# Fitting an antibody to a mixed surface on a DUF4864 protein

Hydrophobic side chains gain from being buried, while charged and polar ones pay for it unless they find a partner. This site on a DUF4864 domain-containing protein from Alphaproteobacteria asks a binder to handle both, with isoleucines and aromatic rings lying close to a glutamine, a lysine and a glutamate.

The target sequence: MQKINSFLKYSLIILFLSFKVEASVLSDKDEGDIINVVKLQLEAFQQDDFETAYSFASPIIKQIFKNADEFKRMVKSGYQAVYRPKSVNFGPVELIDGVPVLIVYLVDPDGIFVTATYTMQKQDNGEWLINGCILNKAVSDEI

The starting antibody Fv: VH: DVQLQQSGAELVRPGASVKLSCKASGYSFTELIVHWVKQTPVHGLEWIGAILVDVGLAAYSQKFKGKATKTADKSSSTAYMELRSLTSEDSAVYYCTIPARRSNFLAYWGQGTLVTVSS VL: DIVMTQSPKSMSMSVGERVTLSCKASENVDNKLSWYQQKPEQSPKLLIYGASTRHTGVPDRFTGSGSATDFTLTLSSVQAEDLADYYCGQNDKNPETFGAGTKLELK

Structure prediction before any mutation:
């Protein structure tokens, strides 16, 4: 079964594509803004404020989930680790093939380690929005 | 030009499952959303759901939750839809369709896959 | 779910006639309405999107109008190749929903 390998191939493709030249570098302000956007969305989930949580989603995410209610159902059914984490540790912001990525280390409600990989998108007005989130649960306790 | 190639017709028995595929090519946008639409004479066109191929994120019509499961393979630009516990109600033509760049307007349609559930 | 109501269910007309098809949404869908043409054994073909914008390659005899809940597709001079089923569909809210269609037939 290659489902896990397909997920890993996606991540590897992003990393290898970062060899292409990037003219821009994330500033300290950009990194702070990216972390803050994700932090605010996590806080909005804690308050069951899905209008606010939805407001941080990028246009492409809003194209598939067309209102906060549909977004809420998706998060509650498939994203428990970001909806109700037992712990949250912000990792690095990196550029992968020109795409800003934030790694967040979570413990889900069942106590399982989960890595959330956020793909971030800067809007024309300078605002940062969440363009994707991939959850990767640990299958084994690797150090 | 954008092309959507769907898998061939299926003749299946009640209770079985079927997995339909839709391969997209010729598009120029970096983010691909594939929609699925069921068509029957009785109910007409019914939206089943959509999947964002890059990350496998899916939305479903509530009517089809539990019946349909959507997956995707980003490396081949292919969306899949599995229909479970088939009944005669599932006999239909199933279309995949994708919107025009950065819109929700369903501009490109596959040729359709006929699924026939014989009792 | 947003119910899309099309009228009439069918219409007989002669070549060259002006035809008007109606689509009404049970809720405000802004301008997020499309019109589709479907001929026998074919996939739906997008004609109009955004209520009034013709898709590439669609003849200018097809005109979409309306907003919010009331929408109209007008064919200014129907030709034989326009004989088909016509559907409206909204994409403002999930689930996306379609009308039951209007069949255009030759008199």

All structures and binding effects here are computed, and none has been measured. HC and LC mark the antibody's heavy and light chains, each numbered sequentially.

At the start, HC CDR-H1 and CDR-H2 cover a hydrophobic patch that includes target I60, I64, F65, M74 and Y79. CDR-H3 meets target Q63, and LC CDR-L3 gathers around target K66. Each trial is compared with the current lead, initially this design.

## HC R102G / LC N91D

HC R102G/LC N91D comes out ahead in the prediction and becomes the current lead. HC 102, in CDR-H3, only grazes target Q63 as either residue. LC 91, in CDR-L3, keeps its backbone hydrogen bond to target K66. Nearby, HC N104 moves its hydrogen bond from the side chain of Q63 to the backbone and settles against K66.

Removing a positive charge and adding a negative one may suit the target lysine, though neither mutation is tested alone.

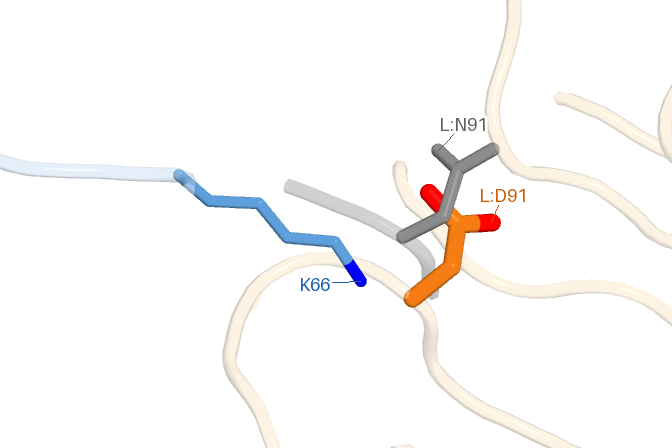
LC N91D beside target K66, with the old side chain in gray, the new one in orange and the target in blue. Dashes in these pictures mark polar contacts in a single prediction; some don't hold up in repeat predictions, and the text doesn't count them.

## HC E31L/A59G

The predicted effect of HC E31L/A59G is strongly negative. In the lead, E31 in CDR-H1 brushes target I60 and Q121, while A59 in CDR-H2 rests on target I64 and F65. The variant cannot be placed reliably, so its contacts are unknown. Glycine removes a methyl group from the hydrophobic patch and loosens the backbone, a plausible cost, but the leucine may contribute too.

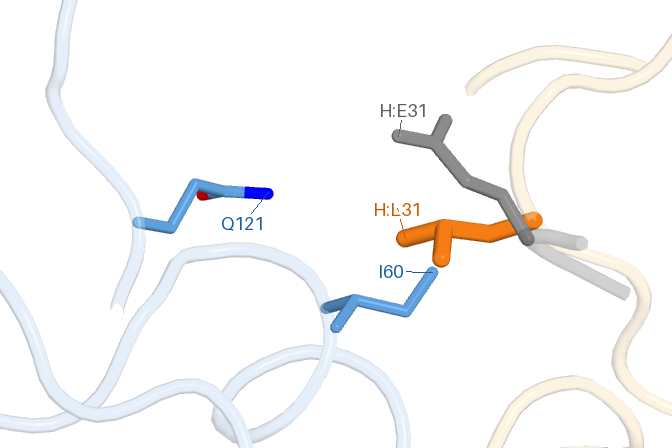
HC E31L near target I60 and Q121, with the variant laid onto the earlier design's pose.

## HC G102Y/N104Q

With HC G102Y/N104Q, both in CDR-H3, the design falls far behind in the prediction, and its position on the target becomes uncertain. N104 in the lead hydrogen-bonds to the backbone of target Q63 and leans on K66. Glutamine keeps the amide but adds a carbon, which could overshoot that bond. Tyrosine may also crowd the loop where glycine just skims Q63.

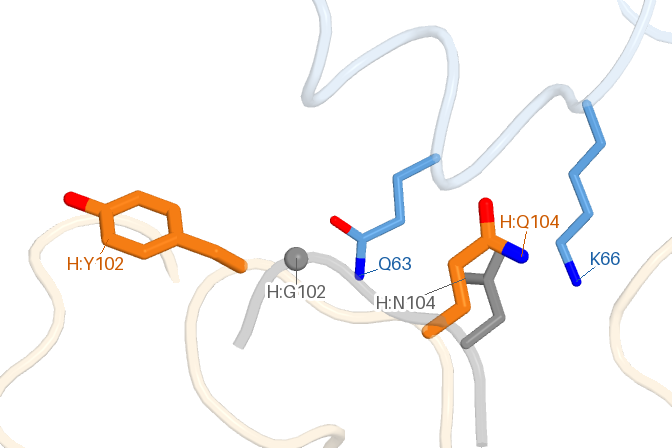
HC N104Q and G102Y with target Q63 and K66.

## HC A58V / LC E96P

HC A58V/LC E96P also comes out far behind in the prediction, without a dependable binding geometry. HC A58, in CDR-H2, has only glancing contact with target I64 and F65, whereas LC E96, in CDR-L3, forms a salt bridge with target K66. Proline cannot supply that charge and restricts the backbone, making it the likelier culprit.

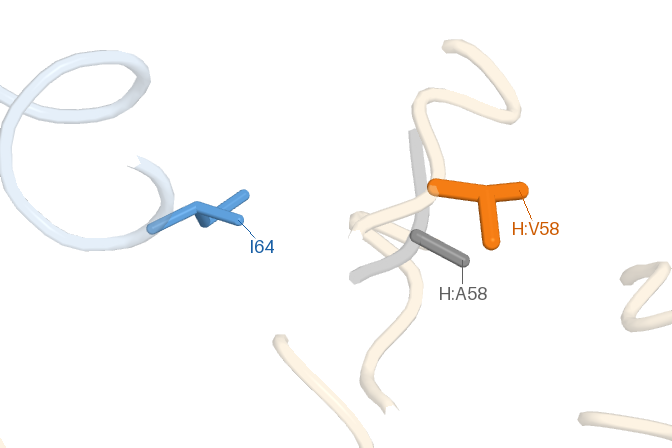
HC A58V beside target I64.

## LC K93D/N94G

For the CDR-L3 pair LC K93D/N94G, the predicted effect is sharply negative, and no convincing complex emerges. K93 sits at the fringe of target K66, N67 and E70. N94 is much more engaged, lying against K66 and E70 and hydrogen-bonding to both, as well as to the backbone of target I64. Glycine erases the amide at the center of this network. An aspartate near E70 could add repulsion.

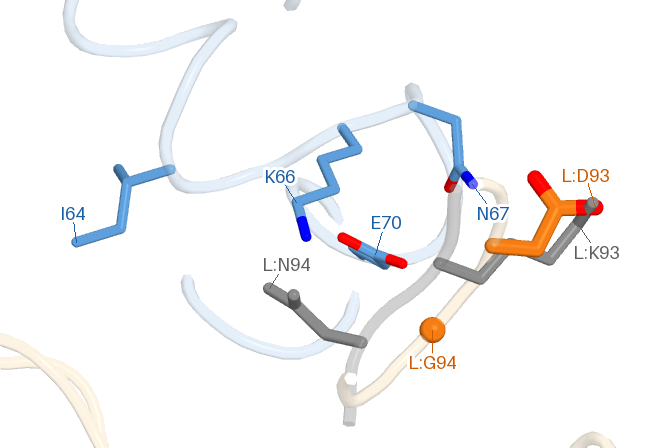
LC N94G and K93D near target I64, K66, N67 and E70, with the variant laid onto the earlier design's pose.

## HC L57M

HC L57M comes out far ahead in the prediction and is carried forward in the current lead. This CDR-H2 residue nestles against target I61, F65, M74 and Y79 both before and after, so a change of partners does not explain the gain. Methionine is longer, unbranched and more flexible than leucine, and it may fit the pocket more closely. Its sulfur also tends to sit well against aromatic rings.

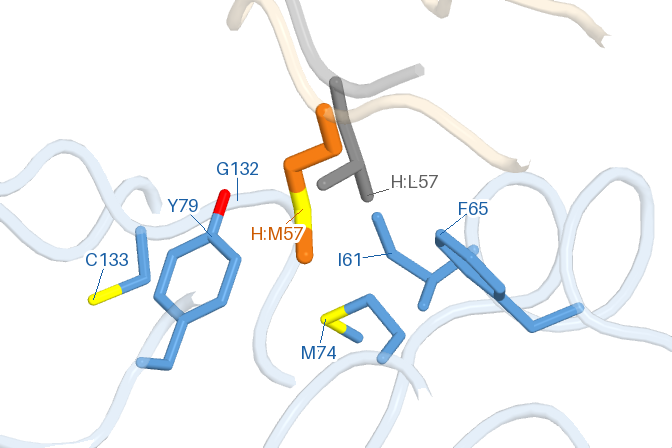
HC L57M among target I61, F65, M74, Y79, G132 and C133.

## HC L52E

The predicted effect of HC L52E, in CDR-H2, is negative. Leucine lies against target I60, and glutamate reaches both I60 and I64. HC V55 also picks up target T119, but HC A50 and A59 lose their hold on I64, and HC M57 loses F65. A carboxylate probably pays to shed water beside isoleucines that offer it no partner, and the neighboring packing suffers.

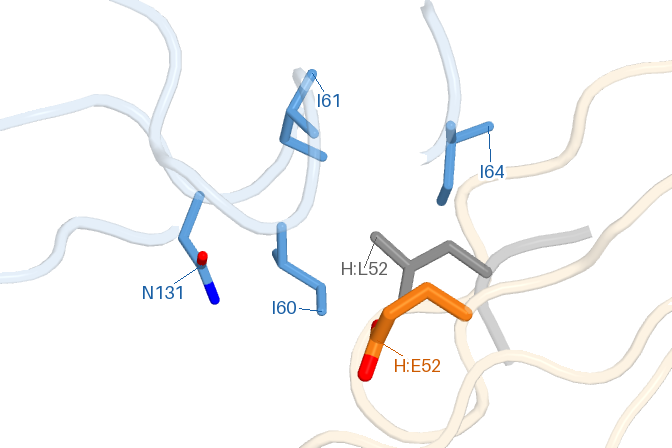
HC L52E with target I60, I61, I64 and N131.

## LC D92L

LC D92L leaves the prediction about level, and the lead stays as it is. This CDR-L3 position makes only marginal contact with target K66 as either aspartate or leucine. Its charge appears to matter little, despite the nearby lysine.

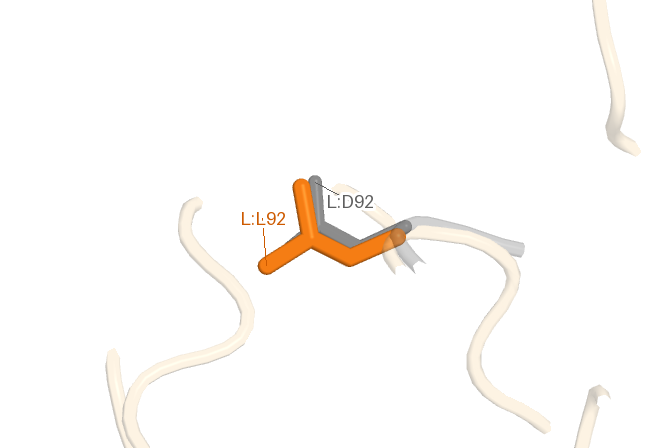
LC D92L, with no target residue close enough to be drawn.

## HC I33W

HC I33W puts the design far behind in the prediction. The CDR-H1 isoleucine fits against target I60, Q63 and I64, while the tryptophan variant has no trustworthy placement. Both side chains are hydrophobic, so shape is the likely issue: a broad, rigid indole may not fit the space that isoleucine fills.

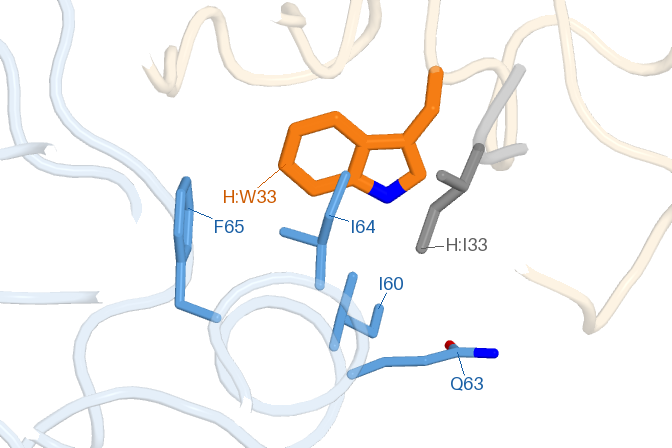
HC I33W with target I60, Q63, I64 and F65.

## HC L52D/P99A / LC N94I

The combination HC L52D/P99A/LC N94I has a large negative predicted effect and leaves the complex poorly defined. Aspartate puts a charge where HC L52 covers target I60, echoing the earlier glutamate. Isoleucine cannot make the side-chain hydrogen bonds of LC N94 around target I64, K66 and E70. HC P99 hardly reaches target Q63, but it may help shape CDR-H3. Any of these changes could contribute.

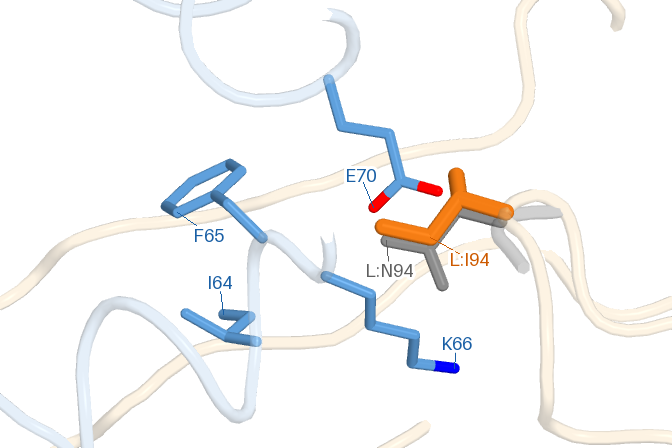
LC N94I near target I64, F65, K66 and E70, with the variant laid onto the earlier design's pose.

## LC D30G

The predicted effect of LC D30G is roughly neutral, and it is not kept. Neither aspartate nor glycine at this CDR-L1 position makes lasting contact with the target, which fits the indifferent result.

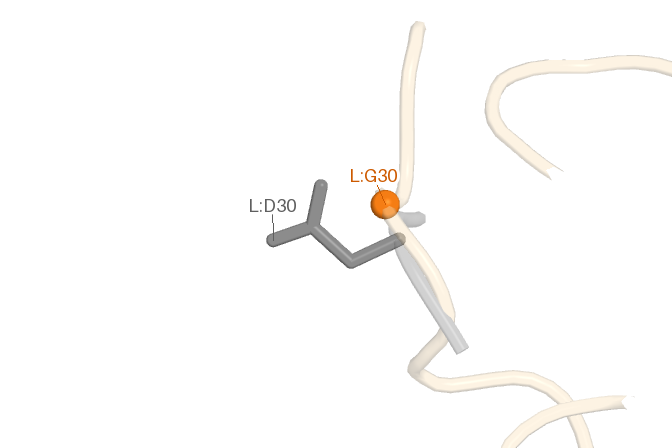
LC D30G, with no target residue near enough to be drawn.

## HC I33F/A50V / LC N94E

HC I33F/A50V/LC N94E lands far behind in the prediction, with no reliable arrangement on the target. HC I33 and A50, the latter in CDR-H2, both touch target I64 in the lead, so enlarging them together may overfill the space. Glutamate at LC 94 might attract target K66, but it also faces E70 and cannot donate a side-chain hydrogen bond to the I64 backbone. The individual effects cannot be separated here.

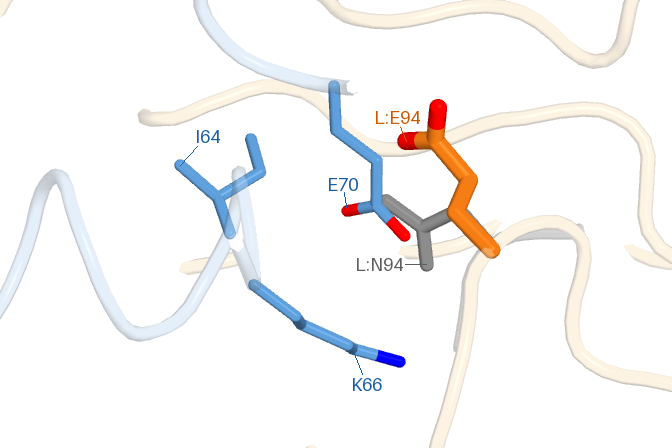
LC N94E near target I64, K66 and E70, with the variant laid onto the earlier design's pose.

## HC A58V/A100E / LC D92L

The predicted effect of HC A58V/A100E/LC D92L is positive, and all three mutations join the current lead. Light contact at HC 58 shifts from target I64 and F65 to F65 and M74. In CDR-H3, HC E100 just reaches target Q63, where alanine had no steady contact, and LC 92 stays at the edge of target K66. Meanwhile, HC M57 trades target M74 for C133.

These small changes do not clearly explain the gain. LC D92L was neutral alone, which hints at the HC mutations or the combination. Valine's tolerance here also points to LC E96P as the problem in their earlier pairing.

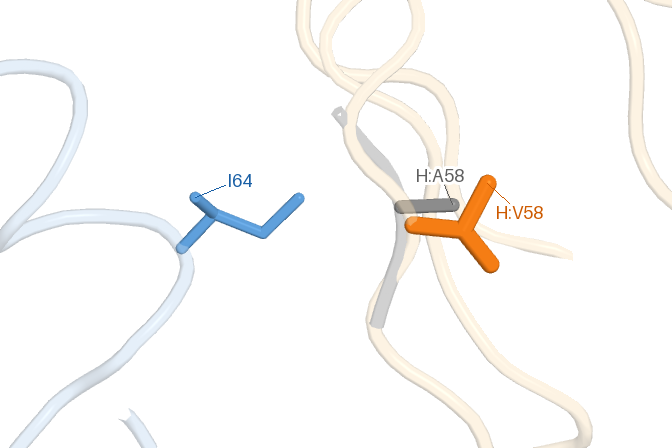
HC A58V next to target I64.

## HC I33F

On its own, HC I33F comes out far behind in the prediction. Phenylalanine keeps isoleucine's contacts with target Q63 and I64 but loses I60. HC M57 regains target M74 while letting go of Y79, G132 and C133. As with tryptophan, an aromatic ring seems to be the wrong shape here, and the disturbance appears to spread to CDR-H2.

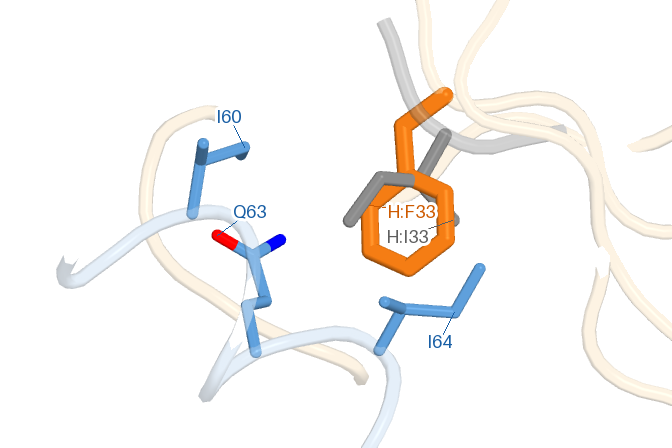
HC I33F with target I60, Q63 and I64.

## HC N104Y / LC E96Q

HC N104Y/LC E96Q has a strongly negative predicted effect. Tyrosine only brushes target Q63, giving up asparagine's hydrogen bond to that backbone and its contact with K66. Glutamine at LC 96 still touches K66 but cannot form the salt bridge. The antibody shifts on the target, and LC D91 and N94 lose their hydrogen bonds to K66 as well. The polar contacts seem to depend on one another, though either mutation could start the unraveling.

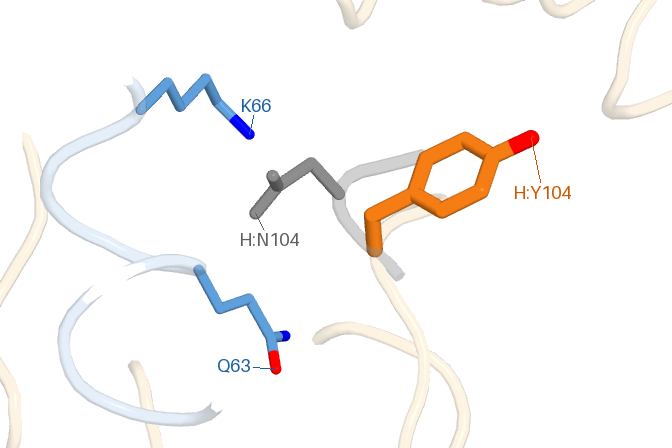
HC N104Y with target Q63 and K66.

## The final design

The best design overall carries HC L57M/A58V/A100E/R102G and LC N91D/D92L. It comes out far ahead of the start in the prediction, with a confidently modelled interface that also includes a hydrogen bond from framework residue HC Y60 to target S77.

Its sequence: VH: DVQLQQSGAELVRPGASVKLSCKASGYSFTELIVHWVKQTPVHGLEWIGAILVDVGMVAYSQKFKGKATKTADKSSSTAYMELRSLTSEDSAVYYCTIPERGSNFLAYWGQGTLVTVSS VL: DIVMTQSPKSMSMSVGERVTLSCKASENVDNKLSWYQQKPEQSPKLLIYGASTRHTGVPDRFTGSGSATDFTLTLSSVQAEDLADYYCGQDLKNPETFGAGTKLELK

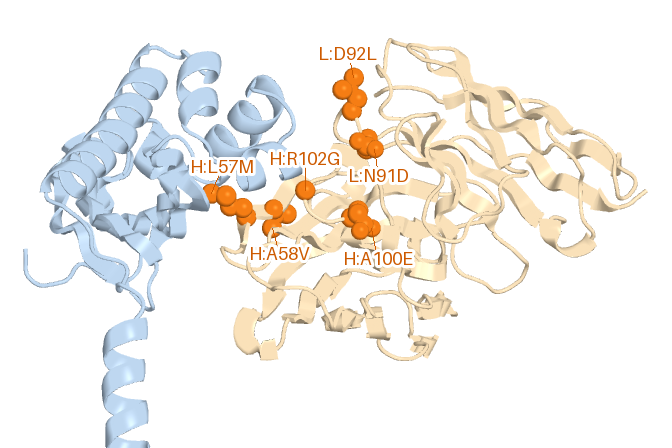
The whole final complex, with the target in pale blue, the binder in pale orange and the side chains that differ from the start as orange spheres.

## What this target wants from a binder

On the hydrophobic patch, the predictions favor well-fitted, nonaromatic side chains. HC 57 does best as methionine, reaching target I61, F65, Y79, G132 and C133. Target I60 and I64 are covered by HC I33 and L52, along with the small alanines at HC 50 and 59. Avoid aromatic rings at HC 33 and acids at HC 52.

Around target Q63, K66 and E70, the predictions favor keeping the short amides of HC N104 and LC N94 and the negative charge of LC E96. Every variant replacing one of them falls far behind, although each carries other mutations too. Peripheral positions such as LC 30 and 92 appear more forgiving, but changing either alone brings no predicted gain.